Biochemist: The target is a DUF2383 domain-containing protein from Chitinophaga.

Target sequence: MQLNEKLLEALSDLVRINQDRVDGYKKAIELTEDTDLKALFQRMADESHTYIDQLNNVLLDGGGDVAQGSSVYGKLYRTWMNVKATFSGRDRQVLLSSCEYAEDATQRSYEEVLRSSTPMPYSVRELIANQKGALRGSHETVRTYRDLEKIPH

Starting binder: MNKKLKNEVLDFEQEVFKGDIEEKTDKEVEELLHLTVMKLIDYVKDEEAIKQAIEILEKMEKAGNSEEKKKYLKELIKLALKYLKKEAEKQ

The predicted pose of the binder on its target:
Amino acid sequence: MQLNEKLLEALSDLVRINQDRVDGYKKAIELTEDTDLKALFQRMADESHTYIDQLNNVLLDGGGDVAQGSSVYGKLYRTWMNVKATFSGRDRQVLLSSCEYAEDATQRSYEEVLRSSTPMPYSVRELIANQKGALRGSHETVRTYRDLEKIPH
Amino acid sequence: MNKKLKNEVLDFEQEVFKGDIEEKTDKEVEELLHLTVMKLIDYVKDEEAIKQAIEILEKMEKAGNSEEKKKYLKELIKLALKYLKKEAEKQ
Repeated sequence: MQLNEKLLEALSDLVRINQDRVDGYKKAIELTEDTDLKALFQRMADESHTYIDQLNNVLLDGGGDVAQGSSVYGKLYRTWMNVKATFSGRDRQVLLSSCEYAEDATQRSYEEVLRSSTPMPYSVRELIANQKGALRGSHETVRTYRDLEKIPH
Repeated sequence: MNKKLKNEVLDFEQEVFKGDIEEKTDKEVEELLHLTVMKLIDYVKDEEAIKQAIEILEKMEKAGNSEEKKKYLKELIKLALKYLKKEAEKQ
């Protein structure tokens, strides 16, 4: 089935956003020694890897090409995460706050696609909406981990 | 249409010229860096500018003291102001 070009571009953007999310959580794994955070962040990266595959399947079926790579803006943010660590060290709460902030950006990107007037098949809209819903749950999990750092012992 | 971006550039200029960078604490330097990085991400569409910002941050990551970090902060602010103003003029 041939998808219109604006939808193909939107799907490609979502692939790149998910690749940025994979790379961002891989960076977060490097910046912590906490095994629970490494496990959490790995699950988040695995989630986005699944979404990349799903979105690329839709792109190929819709007459587009597989989307590749992360964005240069994602790389700027990841480089900033490295620099921030030189000021605050490997503080768990700081790292979780950086991840939570990036999750907000992911949500806004999905919301913008779903609010677009671009025509899309129901099955494509449902896929994007389901991914957004799951990503919101993941975002809330990261926020909960961050907020547990504020509880006194 | 470009009124929001022009206001963002003015607010950023006001913030970065609030006081002398050489007298800022490490925390103040970090906060200004965060602001500068977010302005680049949010408003600068020129990818070559973003690549230059990455290079500056990579040097800052390797900086051995506060004075070097402040040097790279000044470079990043200069880059950001240049390209934010270019974006505001286009809109």

Structural biologist: All the structures and binding outcomes here are computed, not measured.

Biochemist: The first variant is V29W/I54Q. Binder V29, in helix 2, rests against target F87, and I54, in helix 3, against target K75 and L76. Which way does binding go?

Structural biologist: Predicted binding deteriorates sharply, and the binder has no reliable placement. Tryptophan may crowd the site, or glutamine may weaken a hydrophobic contact. The starting design remains our reference.

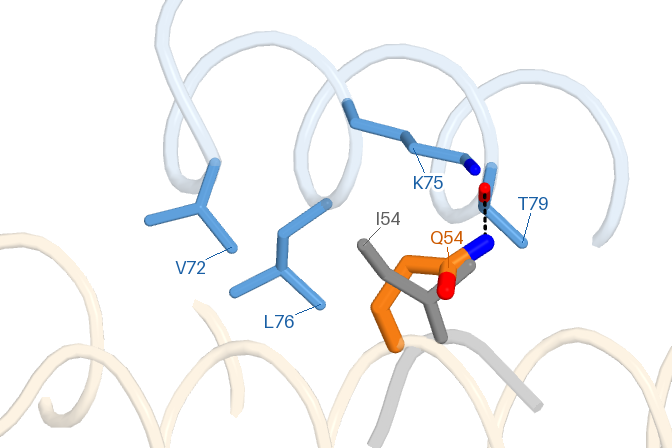
I54Q beside target V72, K75, L76 and T79, with the old side chain gray, the new one orange and target residues blue. Dashes in these pictures mark polar contacts in a single prediction; the discussion ignores those that don't recur across predictions.

Biochemist: E30D shortens a helix 2 glutamate lying against target F87. Is it a downgrade?

Structural biologist: No, the prediction is essentially a lateral move, so the reference stays. Aspartate keeps that contact and forms a salt bridge with target K84, but binder H34 loses its hydrogen bond to target W80. Gains and losses may cancel.

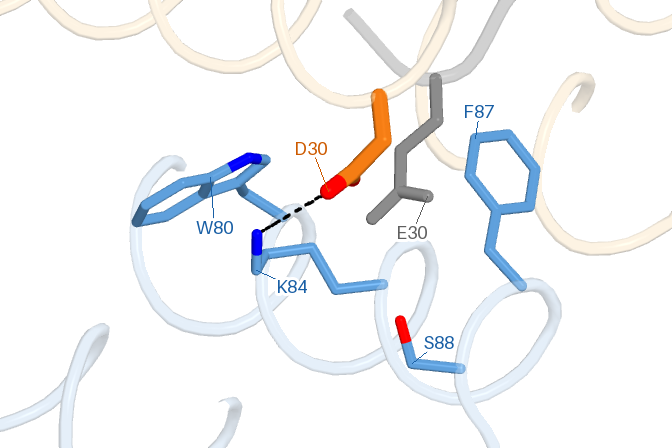
E30D with target W80, K84, F87 and S88.

Biochemist: D26W replaces another helix 2 acid touching target F87. Where does affinity shift?

Structural biologist: Predicted affinity is about unchanged, and we keep aspartate. Tryptophan also meets F87, so extra aromatic surface here seems to offer little.

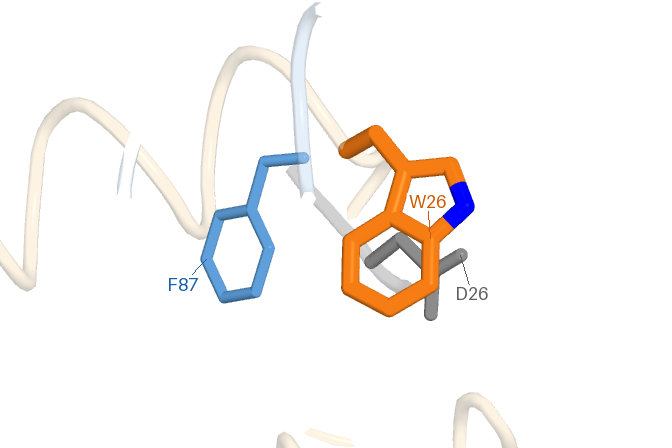
D26W next to target F87.

Biochemist: Next is V44Y/K69L. The backbone of loop residue V44 hydrogen bonds to target Y73. K69, in helix 4, hydrogen bonds to target T86 and touches F87. How does binding respond?

Structural biologist: It falls steeply in the prediction, so neither swap stays. No dependable complex emerges. Leucine cannot make lysine's side-chain hydrogen bonds, and tyrosine might disturb the loop, but the effects can't be separated.

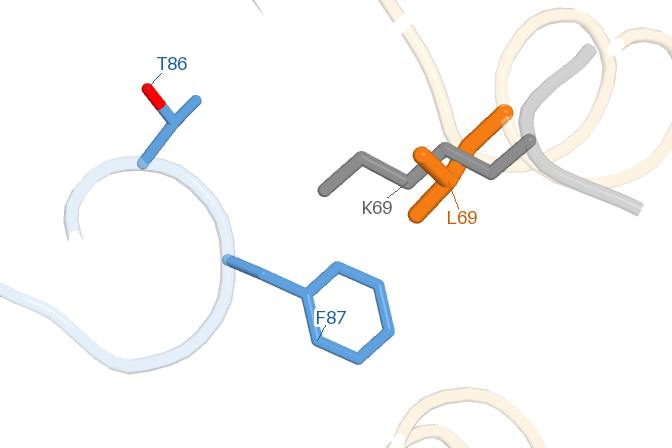
K69L near target T86 and F87.

Biochemist: K51D reverses the charge of a helix 3 residue that only grazes target V72. Is that a step down?

Structural biologist: No, it's a predicted upgrade and becomes the reference. Aspartate is just as marginal to V72, so the contacts don't explain the gain.

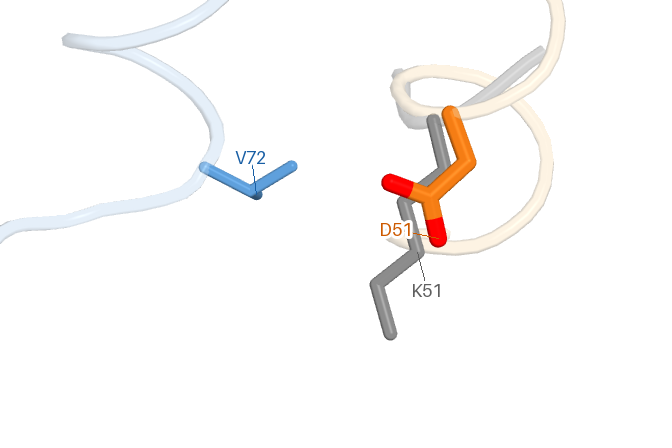
K51D near target V72.

Biochemist: What about affinity with L57M/E61D, both in helix 3? L57 nestles among target L76, T79, W80 and V83, while E61 touches target N82.

Structural biologist: Affinity likely drops, and we discard the pair. Methionine loses L76. Aspartate hydrogen bonds to target N82 and T86, while binder K69 loses its bonds to T86. Branched leucine may fit this hydrophobic patch better, though either swap could be responsible.

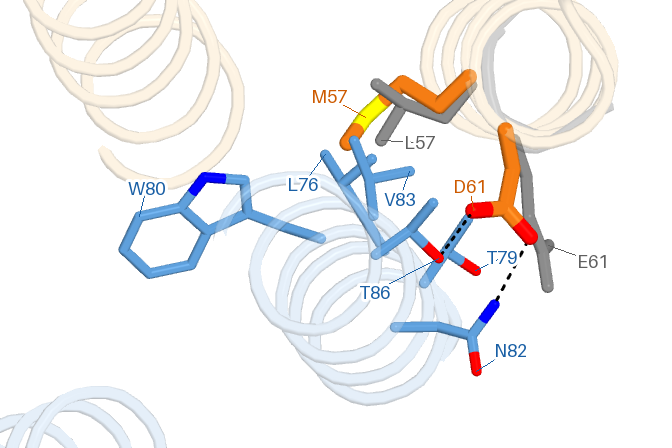
L57M/E61D with target L76, T79, W80, N82, V83 and T86.

Biochemist: V37P changes a helix 2 valine that contacts target L76 and W80. What happens to binding?

Structural biologist: Predicted binding improves, making this the reference. Proline keeps only W80, but binder L33 gains a backbone hydrogen bond to W80 and contacts with target V83 and K84. Proline often bends helices, so a local adjustment might help in this setting.

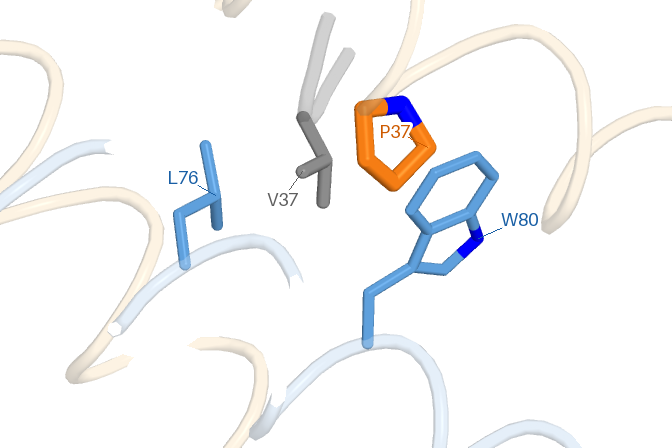
V37P beside target L76 and W80.

Biochemist: Now H34D/I41L, both in helix 2. H34 touches target W80 and hydrogen bonds to K84, while I41 sits among target L76, Y77, W80 and Y101. Is this a downgrade?

Structural biologist: No, a computed upgrade, and both swaps carry forward. Aspartate forms a salt bridge with K84, and leucine additionally reaches target Y73. Charge pairing and a better fit among the rings could each contribute.

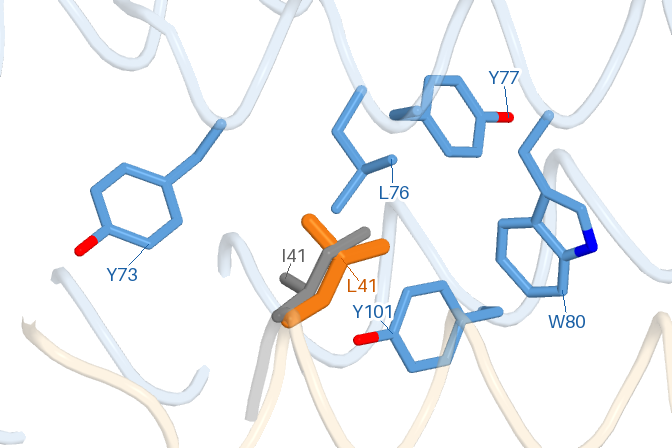
I41L among target Y73, L76, Y77, W80 and Y101.

Biochemist: Then D42L/E61M. In helix 2, D42 hydrogen bonds to target Y101 and forms a salt bridge with R108. Binder E61 touches target N82. Which way does affinity move?

Structural biologist: Far downward in the prediction, so the reference holds. Leucine hardly reaches Y101 or R108, while methionine contacts N82 and target V83. Losing the aspartate's polar interactions is a plausible cause, though it isn't isolated.

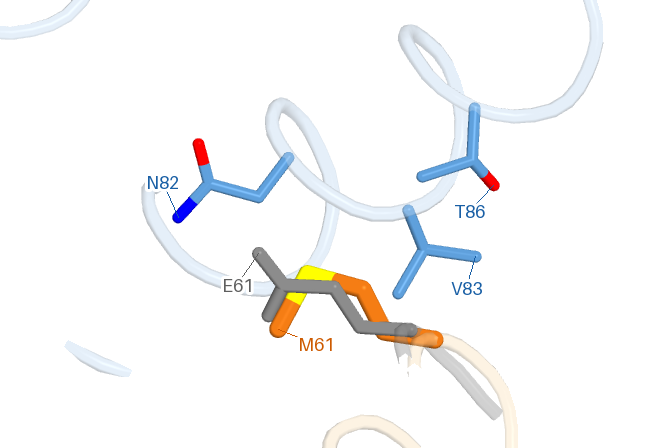
E61M with target N82, V83 and T86.

Biochemist: Take L41M/K45A. Binder L41 meets target Y73, L76, Y77, W80 and Y101, and the backbone of loop residue K45 hydrogen bonds to Y73. Any change in binding?

Structural biologist: Essentially none is predicted, and neither swap is kept. Methionine reaches the same residues, consistent with a site that accepts sizeable hydrophobic groups. Alanine preserves the bond, which needs only the backbone.

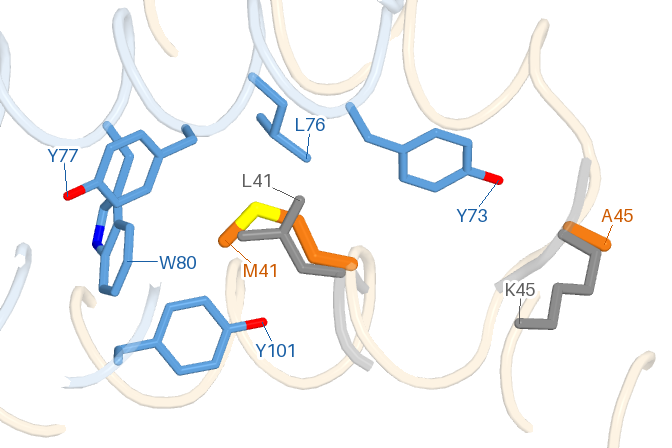
L41M/K45A with target Y73, L76, Y77, W80 and Y101.

Biochemist: P37V/K45R restores valine where proline touches target W80, and changes that same loop lysine bonded to target Y73. Does it rank below the reference?

Structural biologist: No, it's a predicted upgrade and our new reference. Valine regains target L76, and binder D34 gains a hydrogen bond to W80. Arginine only brushes Y73. Valine may suit the helix now that positions 34 and 41 have changed, but arginine could also contribute.

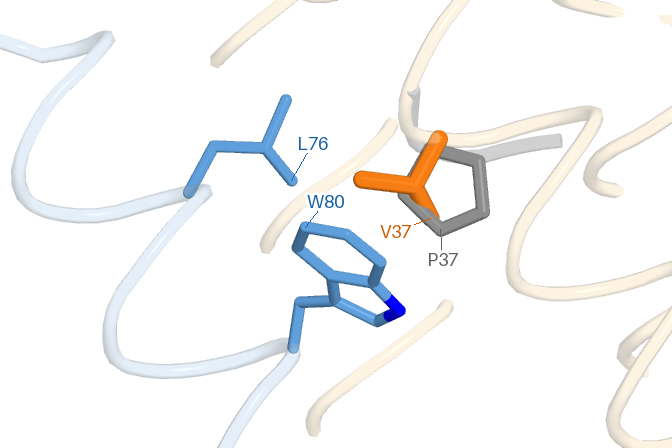
P37V beside target L76 and W80.

Biochemist: V37M lengthens that side chain against target L76 and W80. What does affinity do?

Structural biologist: It likely stays level, so valine remains. Methionine keeps both contacts, while binder V44 loses its backbone bond to target Y73. There seems to be room for extra length, but no reward.

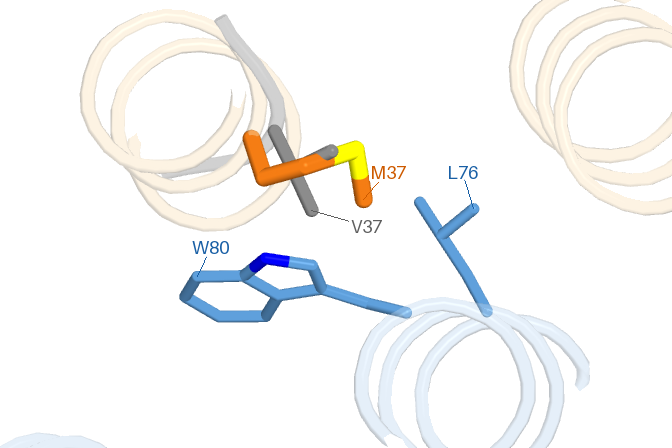
V37M with target L76 and W80.

Biochemist: Consider M38V/K69Y. M38, in helix 2, touches target W80 and Y101, while K69 still bonds to target T86 and touches F87. Does binding shift?

Structural biologist: Not appreciably in the prediction, and the reference stands. Valine keeps methionine's partners. Tyrosine gives up the T86 bonds and lies against target V83 and F87, so ring packing may compensate for them.

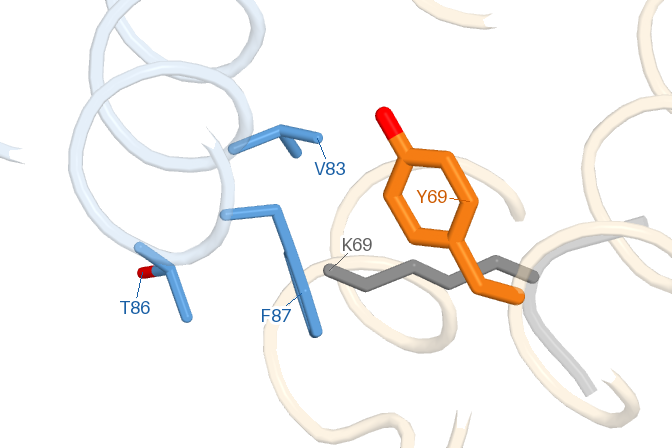
K69Y with target V83, T86 and F87.

Biochemist: E47D shortens a helix 3 glutamate touching target V72. Is that a downgrade?

Structural biologist: No, the computed result is about even, and glutamate stays. Aspartate keeps V72 and hydrogen bonds to target Y73, as does the backbone of binder D46. These bonds may do little more than replace bonds to water.

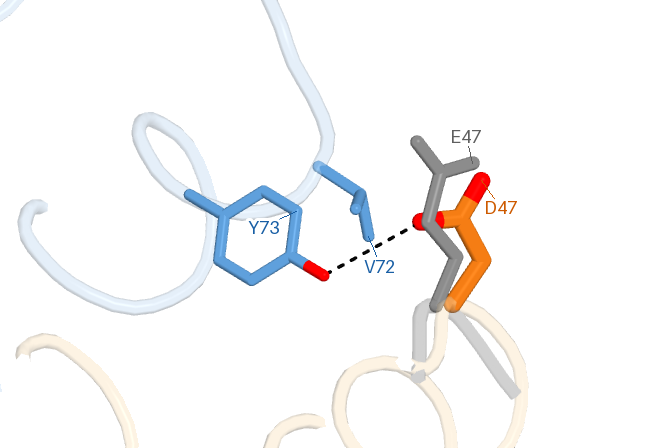
E47D near target V72 and Y73.

Biochemist: E30M removes the charge from the binder glutamate against target F87. Up or down for affinity?

Structural biologist: Neither, by prediction, so it isn't adopted. Methionine touches F87 and target K84. With glutamate, aspartate and methionine performing alike, this position appears tolerant.

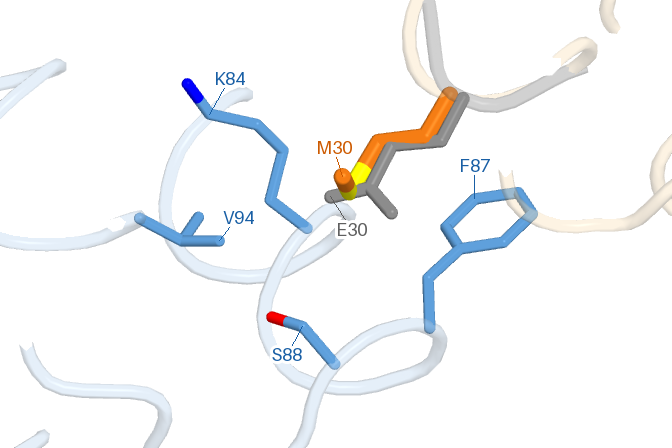
E30M with target K84, F87, S88 and V94.

Biochemist: D34L replaces the binder aspartate that touches and hydrogen bonds to target W80 and pairs with K84. How does binding fare?

Structural biologist: Predicted binding deteriorates greatly, and aspartate stays. Leucine still touches W80 but makes neither polar interaction, and binder L41 loses contact with W80. As a lone swap, this suggests that the carboxylate supplies something hydrophobic contact cannot replace.

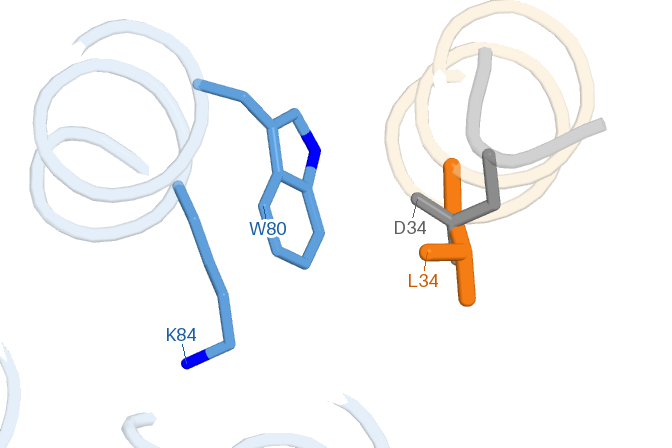
D34L beside target W80 and K84.

Biochemist: And L41S/E47I? Binder L41 now contacts target Y73, L76, W80 and Y101, and E47 touches target V72. Is it a downgrade?

Structural biologist: Yes, a large predicted one, and we drop it. Serine hydrogen bonds to target Y77 but loses all those contacts, while isoleucine keeps V72. Binder A53 and L57 also lose target L76. An underfilled hydrophobic site is the likely problem, though isoleucine may share the blame.

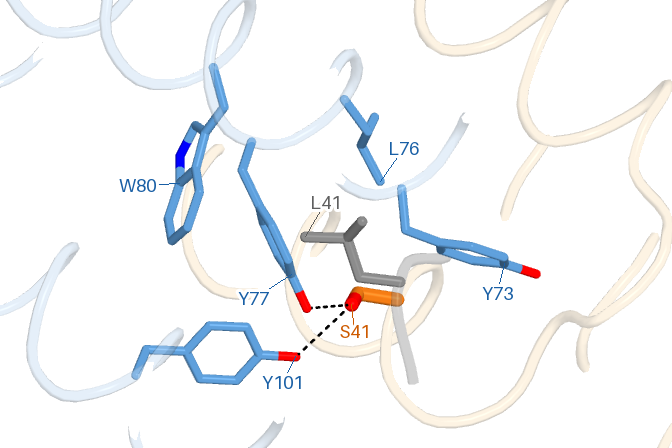
L41S among target Y73, L76, Y77, W80 and Y101.

Biochemist: Which design comes out best overall?

Structural biologist: The one carrying H34D/I41L/K45R/K51D, with valine back at 37. It is predicted to bind far better than the start, with a confidently modelled interface.

Final binder: MNKKLKNEVLDFEQEVFKGDIEEKTDKEVEELLDLTVMKLLDYVRDEEAIDQAIEILEKMEKAGNSEEKKKYLKELIKLALKYLKKEAEKQ

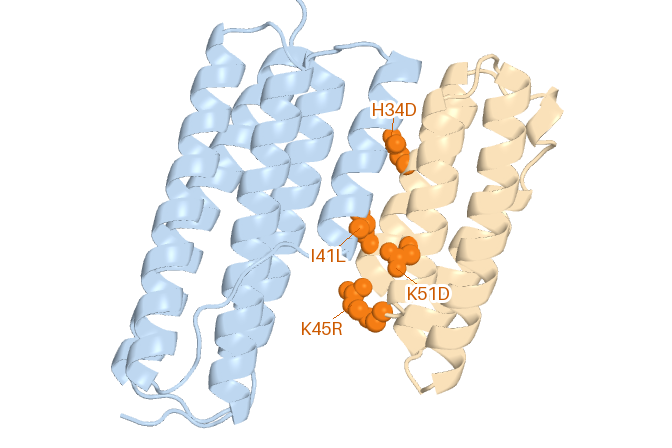
The final complex, with the target pale blue, the binder pale orange and side chains that differ from the start as orange spheres.

Biochemist: So what does this target want from a binder?

Structural biologist: The predictions favor a hydrophobic core from binder helices 2 and 3. L33, V37, M38, L41, I50, I54 and L57 together cover target Y73, L76, W80, V83 and Y101. Position 41 suits a sizeable nonpolar side chain such as leucine or methionine, while 37 accepts several nonpolar shapes.

Beside that core, they favor acids facing the target's positive charges: binder D34 with K84 and W80, the clearest single case, and probably binder D42 with R108 and Y101. Aspartate at 51 is favored for unclear reasons. Binder positions 26 and 30, by target F87, look tolerant, and 69 can apparently be lysine or tyrosine.

They disfavor leucine in place of aspartate at 34. On the weaker evidence of paired swaps, also avoid leucine at 42, small or polar replacements in the core, and bulky rings at 29 or 44.